# Editing a nanobody against a carrier domain from Hyphomicrobiales

A serine at the start of a helix, flanked by an aspartate and a leucine, marked the binding site on the target, a carrier domain-containing protein from Hyphomicrobiales. In carrier domains, the serine of this motif typically bears the phosphopantetheine arm.

Target sequence: MTIETRRIVVDALQKAMGTFDNSELSARLNDPAGNVALSELGLDSLTGIEWCMEIETATGLELDPAVLGRLDTLSAFVAHVAGRIEAK

Starting nanobody (VHH): QVQLVESGGGLVQAGGSLRLSCAASGSSISAYNIGWYRQAPGKQRDFLAVINGGGRTLYADSVKGRFTISRDNAKNTAYLQMNSLKVEDTAVYYCAALREDEFAFDYWGQGTQVTVSS

In silico complex, binder last:
Amino acid sequence: MTIETRRIVVDALQKAMGTFDNSELSARLNDPAGNVALSELGLDSLTGIEWCMEIETATGLELDPAVLGRLDTLSAFVAHVAGRIEAK
Amino acid sequence: QVQLVESGGGLVQAGGSLRLSCAASGSSISAYNIGWYRQAPGKQRDFLAVINGGGRTLYADSVKGRFTISRDNAKNTAYLQMNSLKVEDTAVYYCAALREDEFAFDYWGQGTQVTVSS
Repeated sequence: MTIETRRIVVDALQKAMGTFDNSELSARLNDPAGNVALSELGLDSLTGIEWCMEIETATGLELDPAVLGRLDTLSAFVAHVAGRIEAK
Repeated sequence: QVQLVESGGGLVQAGGSLRLSCAASGSSISAYNIGWYRQAPGKQRDFLAVINGGGRTLYADSVKGRFTISRDNAKNTAYLQMNSLKVEDTAVYYCAALREDEFAFDYWGQGTQVTVSS
């Protein structure tokens, strides 16, 4: 479930922000065990909202983008989303 | 600290149009993203649209093509033009303000009722 959730979250990120020019970052994003800090993604308020909206479209969840300000890593955000899916 | 007041709500027949206003005071909206949300009875709050200080917009799929967000920084006001209204658009509509470097809307208006009759 968490690996599938990560794929959903990363696919949504690419829809919201497009592809990343940094090949090393792209490799870590696509690696199920990849370690990515949210600060590496260059998010602003609109792209954070759009990322959450794309995840909502894919999952049927309601997500609050404010959580992005409270989490440090992609894995933590994936775990947050996975927890919300399981609570449905 | 910005205060927001919505206006322009009311009763409208399906297929009709309304323009909502979000008047700000206490601070200039030029430093904020302005968003519109709605909440129908018994439902969670829905995101509709957001506009940043530079005029870039983002819309929920449910309203894309029917709703247009805009801002007039000189009047310290944001707007939501709502066309082709449906009964399902019946809700209380809220504007909200978000700093561009944050992810949480911290400032909310009181809401304005929109009722769409068939």

Residues are numbered sequentially along each chain, without an antibody numbering scheme. All structures and outcomes described here were computed predictions, and none was measured in a laboratory.

In the starting model, the binder's CDR1 residue Asn33 hydrogen-bonded to that serine, Ser45. CDR2 covered the target's Leu46, Ile49, Glu50 and Met53 and formed a salt bridge with its Asp44. From CDR3, Phe103 lay between the target's Leu43–Gly48 and Pro65–Gly69 stretches, while Phe105 met target Ile49. A script chose the edits, and each trial was built on and compared with the best design so far, called the incumbent.

## Trial 1: R56Y and L58N

With R56Y and L58N in CDR2, predicted affinity fell. The binder's Arg56 had paired with target Asp44 and rested against Leu46, while its Leu58 had covered target Ile49, Glu50 and Met53. The variant could not be placed reliably. Losing the charge or putting an amide on a largely nonpolar patch could each have been responsible.

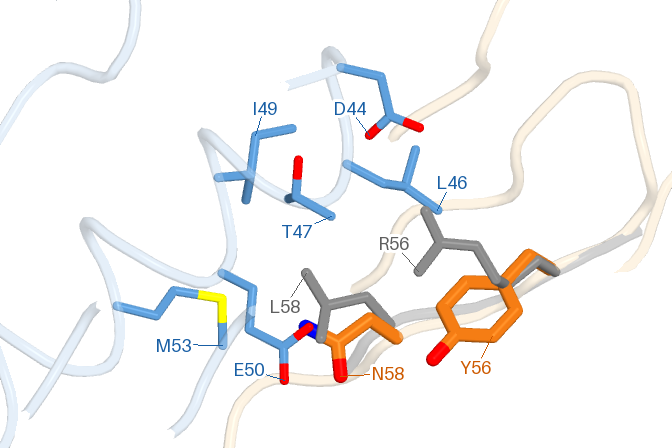
R56Y and L58N laid onto the earlier pose, with old side chains in gray, new ones in orange and target residues, including Asp44, Leu46 and Met53, in blue. Only one of the repeated predictions is pictured each time, with dashes for its possible hydrogen bonds; a bond that most other predictions lack is treated as absent in the text.

## Trial 2: E102L

The CDR3 edit E102L was predicted to be deleterious. Glu102 had only grazed the target's Ser45, yet the leucine variant had no dependable binding mode. So marginal a contact did not explain the result.

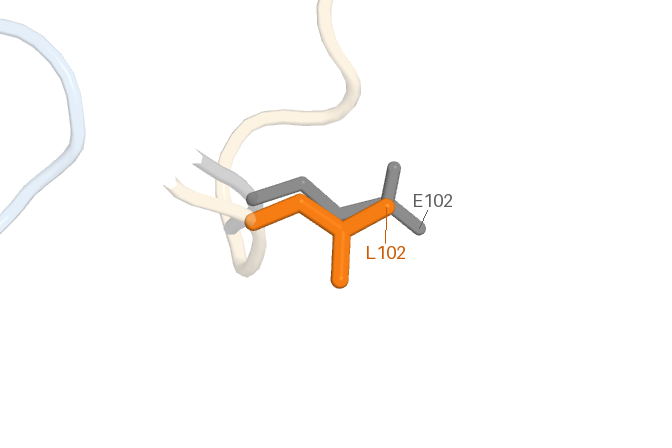
E102L, with no target residue near enough to be drawn.

## Trial 3: N52I and R56T

Predicted binding was reduced by N52I and R56T. Both original CDR2 residues had touched the target's Leu46, and Arg56 had also reached its Asp44. The variant's position was uncertain. Threonine could not have kept the salt bridge, but its effect was inseparable from that of the isoleucine.

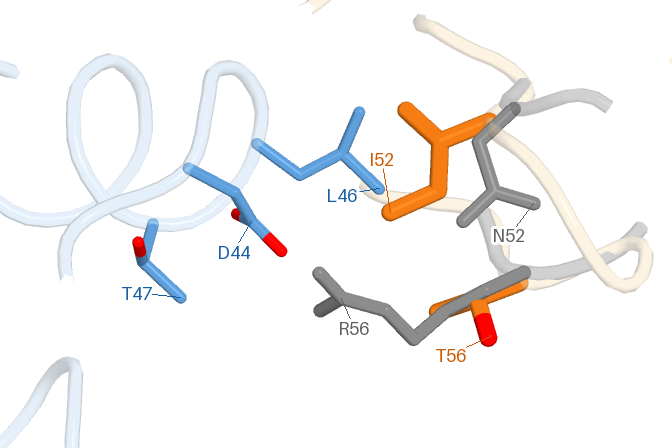
N52I and R56T laid onto the earlier pose, beside target Asp44, Leu46 and Thr47.

## Trial 4: L58F and F105L

Combining L58F in CDR2 with F105L in CDR3 was predicted to be harmful. Both positions had contacted the target's Ile49, and no trustworthy complex emerged after the exchange. The edits preserved hydrophobic character, which suggested that shape mattered around this residue.

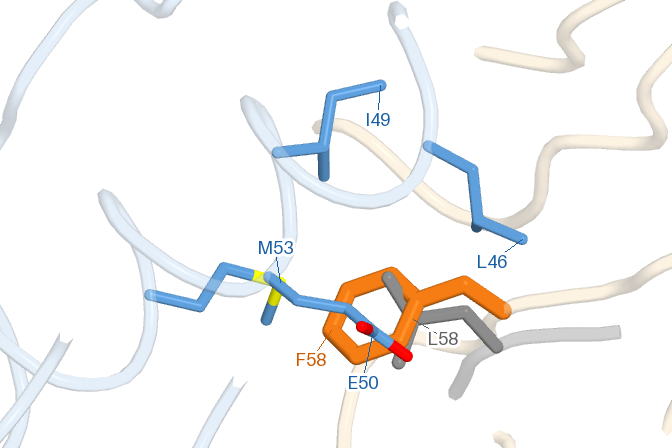
L58F beside target Leu46, Ile49, Glu50 and Met53.

## Trial 5: V50I and E102D

V50I in CDR2 and E102D in CDR3 were together predicted to be neutral. The binder's Ile50 lay against target Leu46 as valine had, and its Asp102 brushed target Ser45 as glutamate had. These conservative edits apparently neither added nor removed much, and the starting design remained the incumbent.

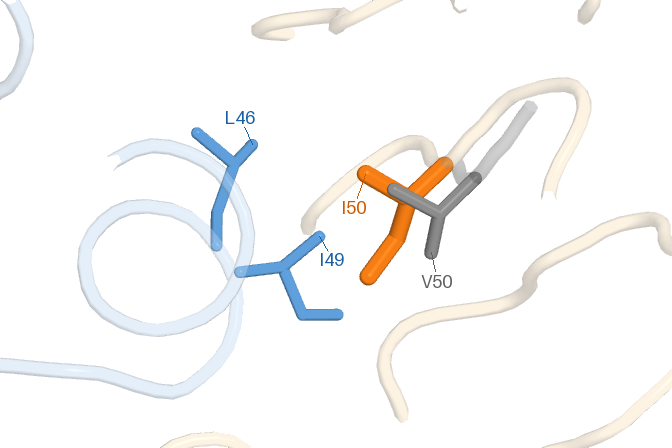
V50I beside target Leu46 and Ile49.

## Trial 6: L58V

Predicted affinity rose with L58V alone. The shorter CDR2 side chain kept its contacts with target Glu50 and Met53 but exchanged Ile49 for Leu46. The binder's Val50 now reached Ile49, and its Phe103 gained a backbone-to-backbone hydrogen bond with target Ala66. Removing a little bulk may have let the surfaces settle together more closely. This variant became the incumbent.

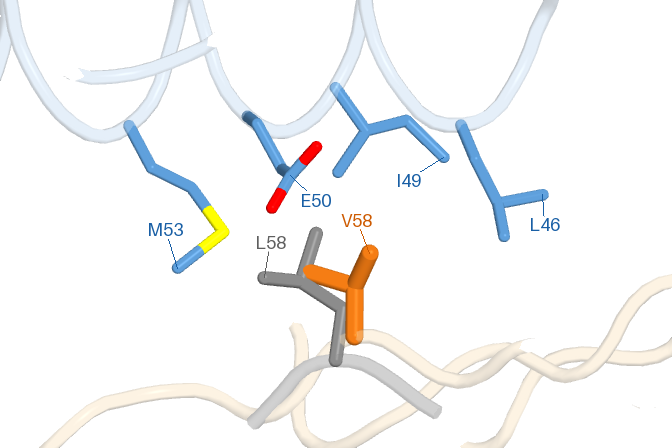
L58V beside target Leu46, Ile49, Glu50 and Met53.

## Trial 7: R56K

R56K was predicted to be deleterious. In the new incumbent, Arg56 lay against the target's Leu46 without a steady bridge to Asp44, and the lysine variant yielded no convincing pose. Positive charge alone was therefore insufficient, and arginine's reach or flat guanidinium group may have mattered.

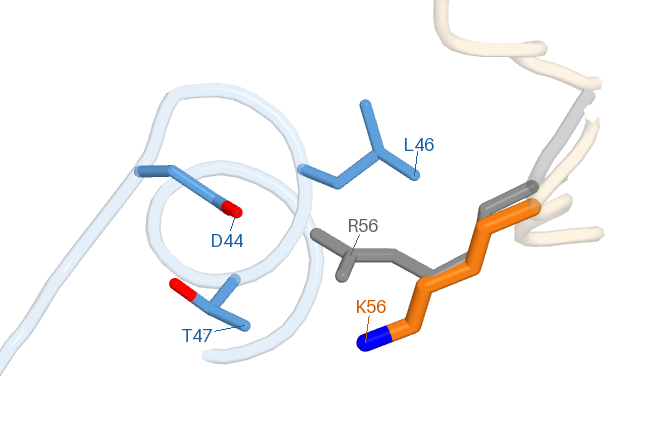
R56K near target Asp44, Leu46 and Thr47.

## Trial 8: N33L and V58L

N33L, together with the reversion V58L, left predicted binding essentially unchanged. In CDR1, Leu33 replaced the hydrogen bond to target Ser45 with nonpolar contact across Ser45, Leu46 and Ile49. The binder's Leu58 regained Ile49, but its Phe47 lost that residue and its Val50 lost both Leu46 and Ile49. Gains and losses may have cancelled, and neither edit was kept.

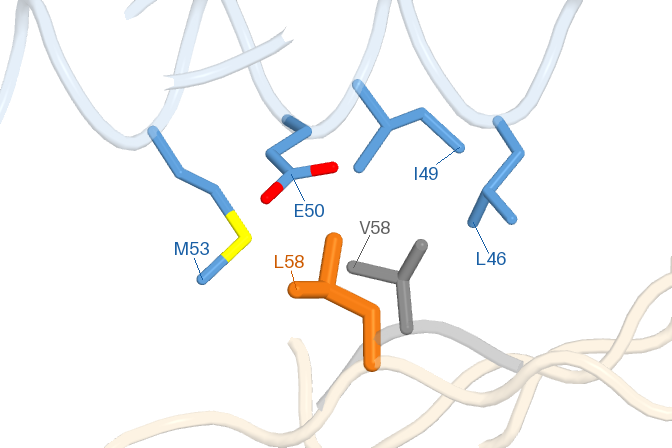
V58L beside target Leu46, Ile49, Glu50 and Met53.

## Trial 9: V50F and R56L

Predicted affinity fell sharply with V50F and R56L. The binder's Val50 had fitted against target Leu46 and Ile49, and its Arg56 against Leu46. No reliable arrangement was found for the variant. A ring might have crowded a space that had accommodated valine or isoleucine, although removing the arginine was also a plausible cause.

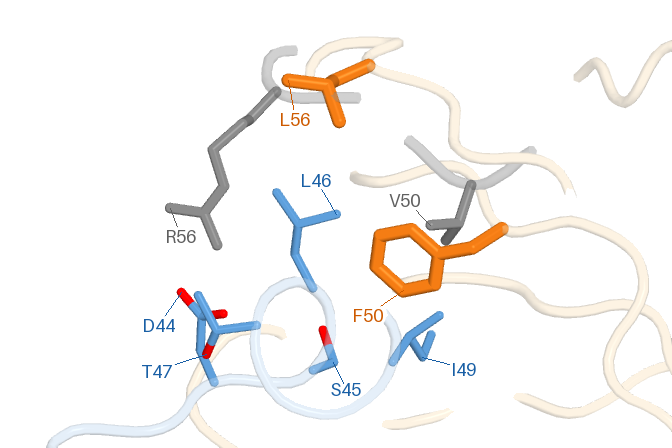
V50F and R56L near target Asp44, Ser45, Leu46 and Ile49.

## Trial 10: L98I and A104E

The CDR3 edits L98I and A104E were predicted to be strongly beneficial. Ile98 retained leucine's contact with the target's Ser45. Glu104 stayed against target Ala66 and added a salt bridge to Arg70, which alanine could not have made. That charge pair was the most visible explanation, but neither edit was tested alone. Both were carried forward into the new incumbent.

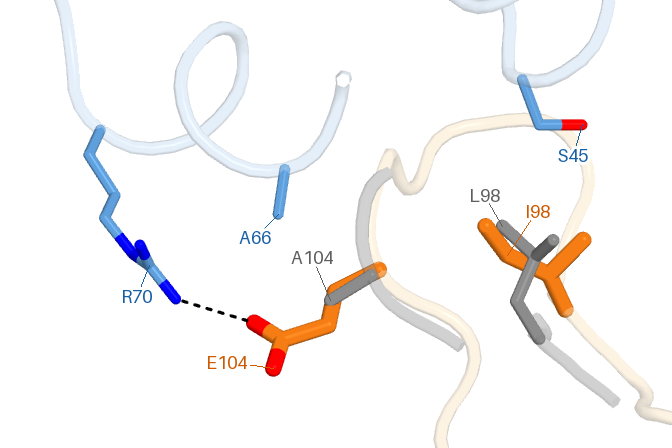
L98I and A104E with target Ser45, Ala66 and Arg70.

## Trial 11: F105M

Predicted binding was greatly reduced by F105M. The binder's Phe105 had leaned on target Ile49, whereas methionine made no persistent contact with the target. A flexible chain seemed a poor substitute for the broad, rigid ring.

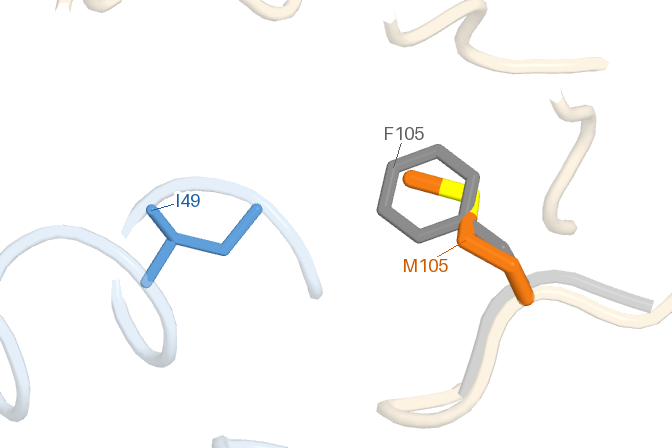
F105M beside target Ile49.

## Trial 12: F105L

F105L, now on its own, was predicted to be very harmful. Leucine also failed to hold target Ile49. In addition, the binder's Asn33 lost contact with target Leu46, and its Phe103 lost the backbone hydrogen bond to Ala66. The ring may thus have supported neighbouring parts of the interface as well as making its own contact.

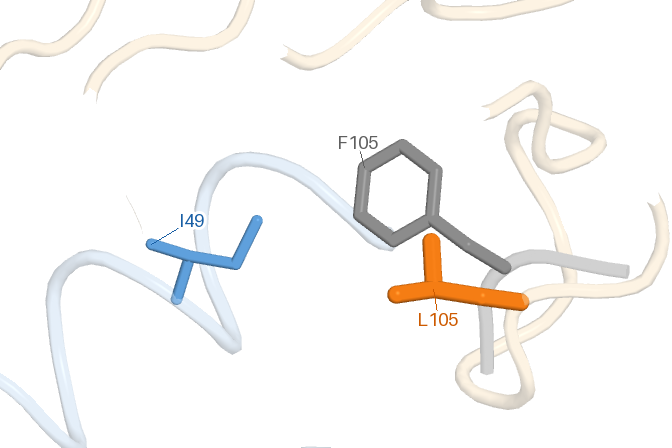
F105L beside target Ile49.

## Trial 13: N33S and N52W

With N33S and N52W, predicted affinity fell steeply. The binder's Asn33 had hydrogen-bonded to target Ser45, and both asparagines had bordered Leu46. The variant could not be docked with any certainty. Serine may have been too short or tryptophan too large, and the trial did not distinguish these possibilities.

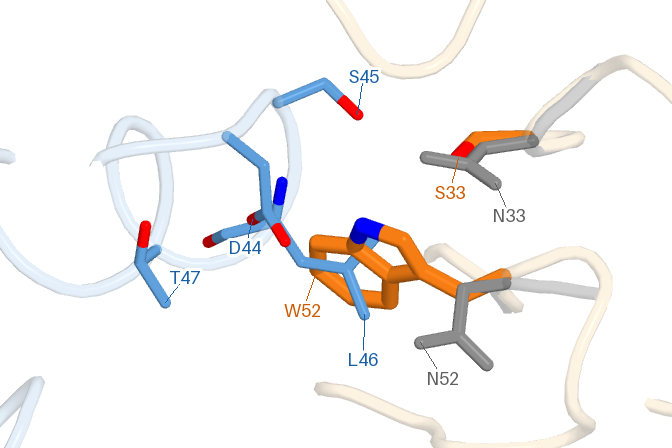
N33S and N52W laid onto the earlier pose, near target Asp44, Ser45 and Leu46.

## Trial 14: V58L and R99G

Pairing V58L with the CDR3 edit R99G was predicted to be strongly deleterious. The binder's Leu58 touched target Ile49 in place of Leu46, and its Phe103 lost contact with Ser45. Position 99 only skimmed Ser45, whether arginine or glycine. The reversion undid an earlier gain and glycine may have loosened the loop, but these modest contact changes did not account for so large a loss.

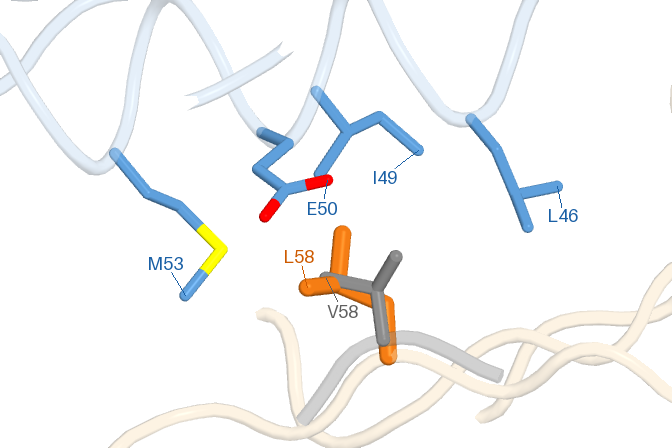
V58L near target Leu46, Ile49, Glu50 and Met53.

## Trial 15: N52D and D101F

Predicted binding was improved by N52D and D101F. In CDR2, Asp52 kept asparagine's contact with the target's Leu46. In CDR3, Asp101 had made no lasting contact, whereas Phe101 rested against target Asp44. The binder's Arg56 also switched from a salt bridge with target Glu50 to one with Asp44. Added surface, removal of a negative charge near Asp44 or repositioning of the arginine could each have contributed. The pair was kept and this design became the incumbent.

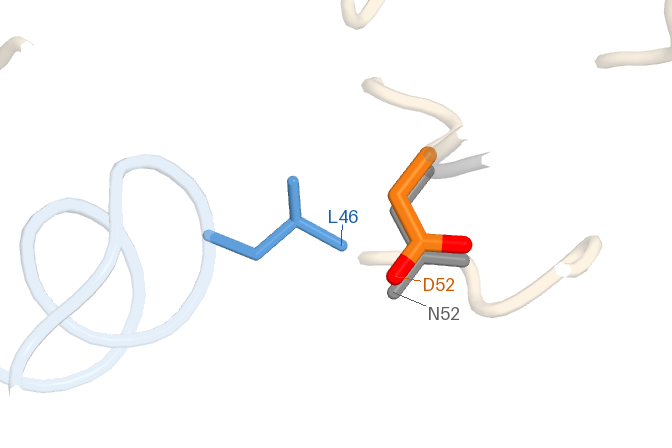
N52D beside target Leu46.

## Trial 16: N33Y

N33Y was predicted to be highly deleterious. Tyrosine lost asparagine's hydrogen bond to target Ser45 and formed one to Asp44 instead, while lying against Ser45 and Leu46. The binder's Glu100 also gained a backbone hydrogen bond to Ser45. These contacts did not explain the loss. Because leucine had been tolerated here alongside V58L, the ring's bulk was a likelier cause than the missing bond alone.

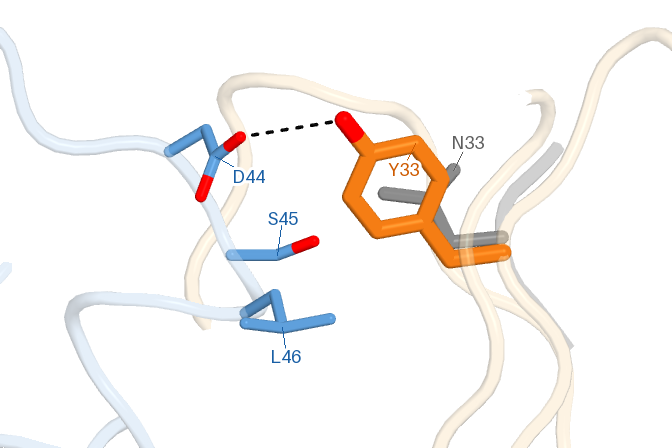
N33Y near target Asp44, Ser45 and Leu46.

## The final design

The best design overall came from trial 15 and carried N52D, L58V, L98I, D101F and A104E.

Final sequence: QVQLVESGGGLVQAGGSLRLSCAASGSSISAYNIGWYRQAPGKQRDFLAVIDGGGRTVYADSVKGRFTISRDNAKNTAYLQMNSLKVEDTAVYYCAAIREFEFEFDYWGQGTQVTVSS

Its predicted binding was greatly improved over the start, and its interface was modelled with confidence. The binder's Glu104 still touched target Ala66, but the bridge to Arg70 was no longer evident, which left that bridge's importance uncertain. Binder Glu100 formed a backbone hydrogen bond with target Ser45, although its charge lay close to the like charge of Asp44.

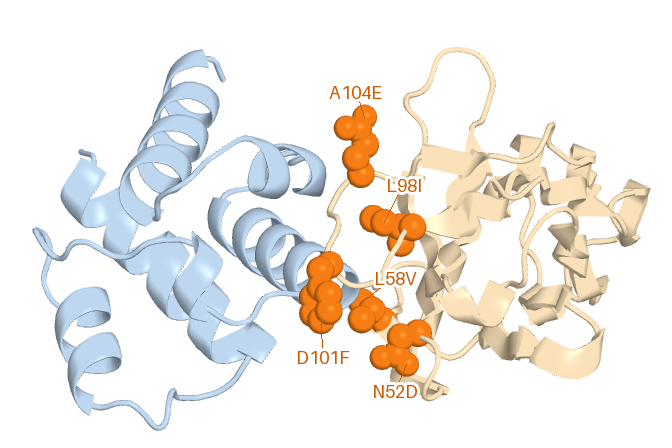
The final complex, with the target in pale blue, the binder in pale orange and side chains that differ from the start as orange spheres.

## What the predictions favored

On the nonpolar face formed by the target's Leu46, Ile49 and Met53, the predictions favored compact branched side chains at binder positions 50 and 58, particularly valine at 58, and phenylalanine at 105. Framework Phe47 shared this face, and Phe103 spanned the target from Leu43 to Gly69, but neither was varied.

Around the target's Asp44 and Ser45, they favored arginine at binder position 56 and a medium-sized residue such as asparagine at 33. Aspartate at 52 with phenylalanine at 101, and isoleucine at 98 with glutamate at 104 near target Ala66 and Arg70, were supported only as pairs.

Single edits argued against lysine at binder position 56, tyrosine at 33, leucine at 102, and methionine or leucine at 105. Combined edits cast less certain doubt on large rings at 50, 52 and 58 and on glycine at 99. Overall, the predictions favored a close fit of shape and charge over added bulk or hydrophobicity alone.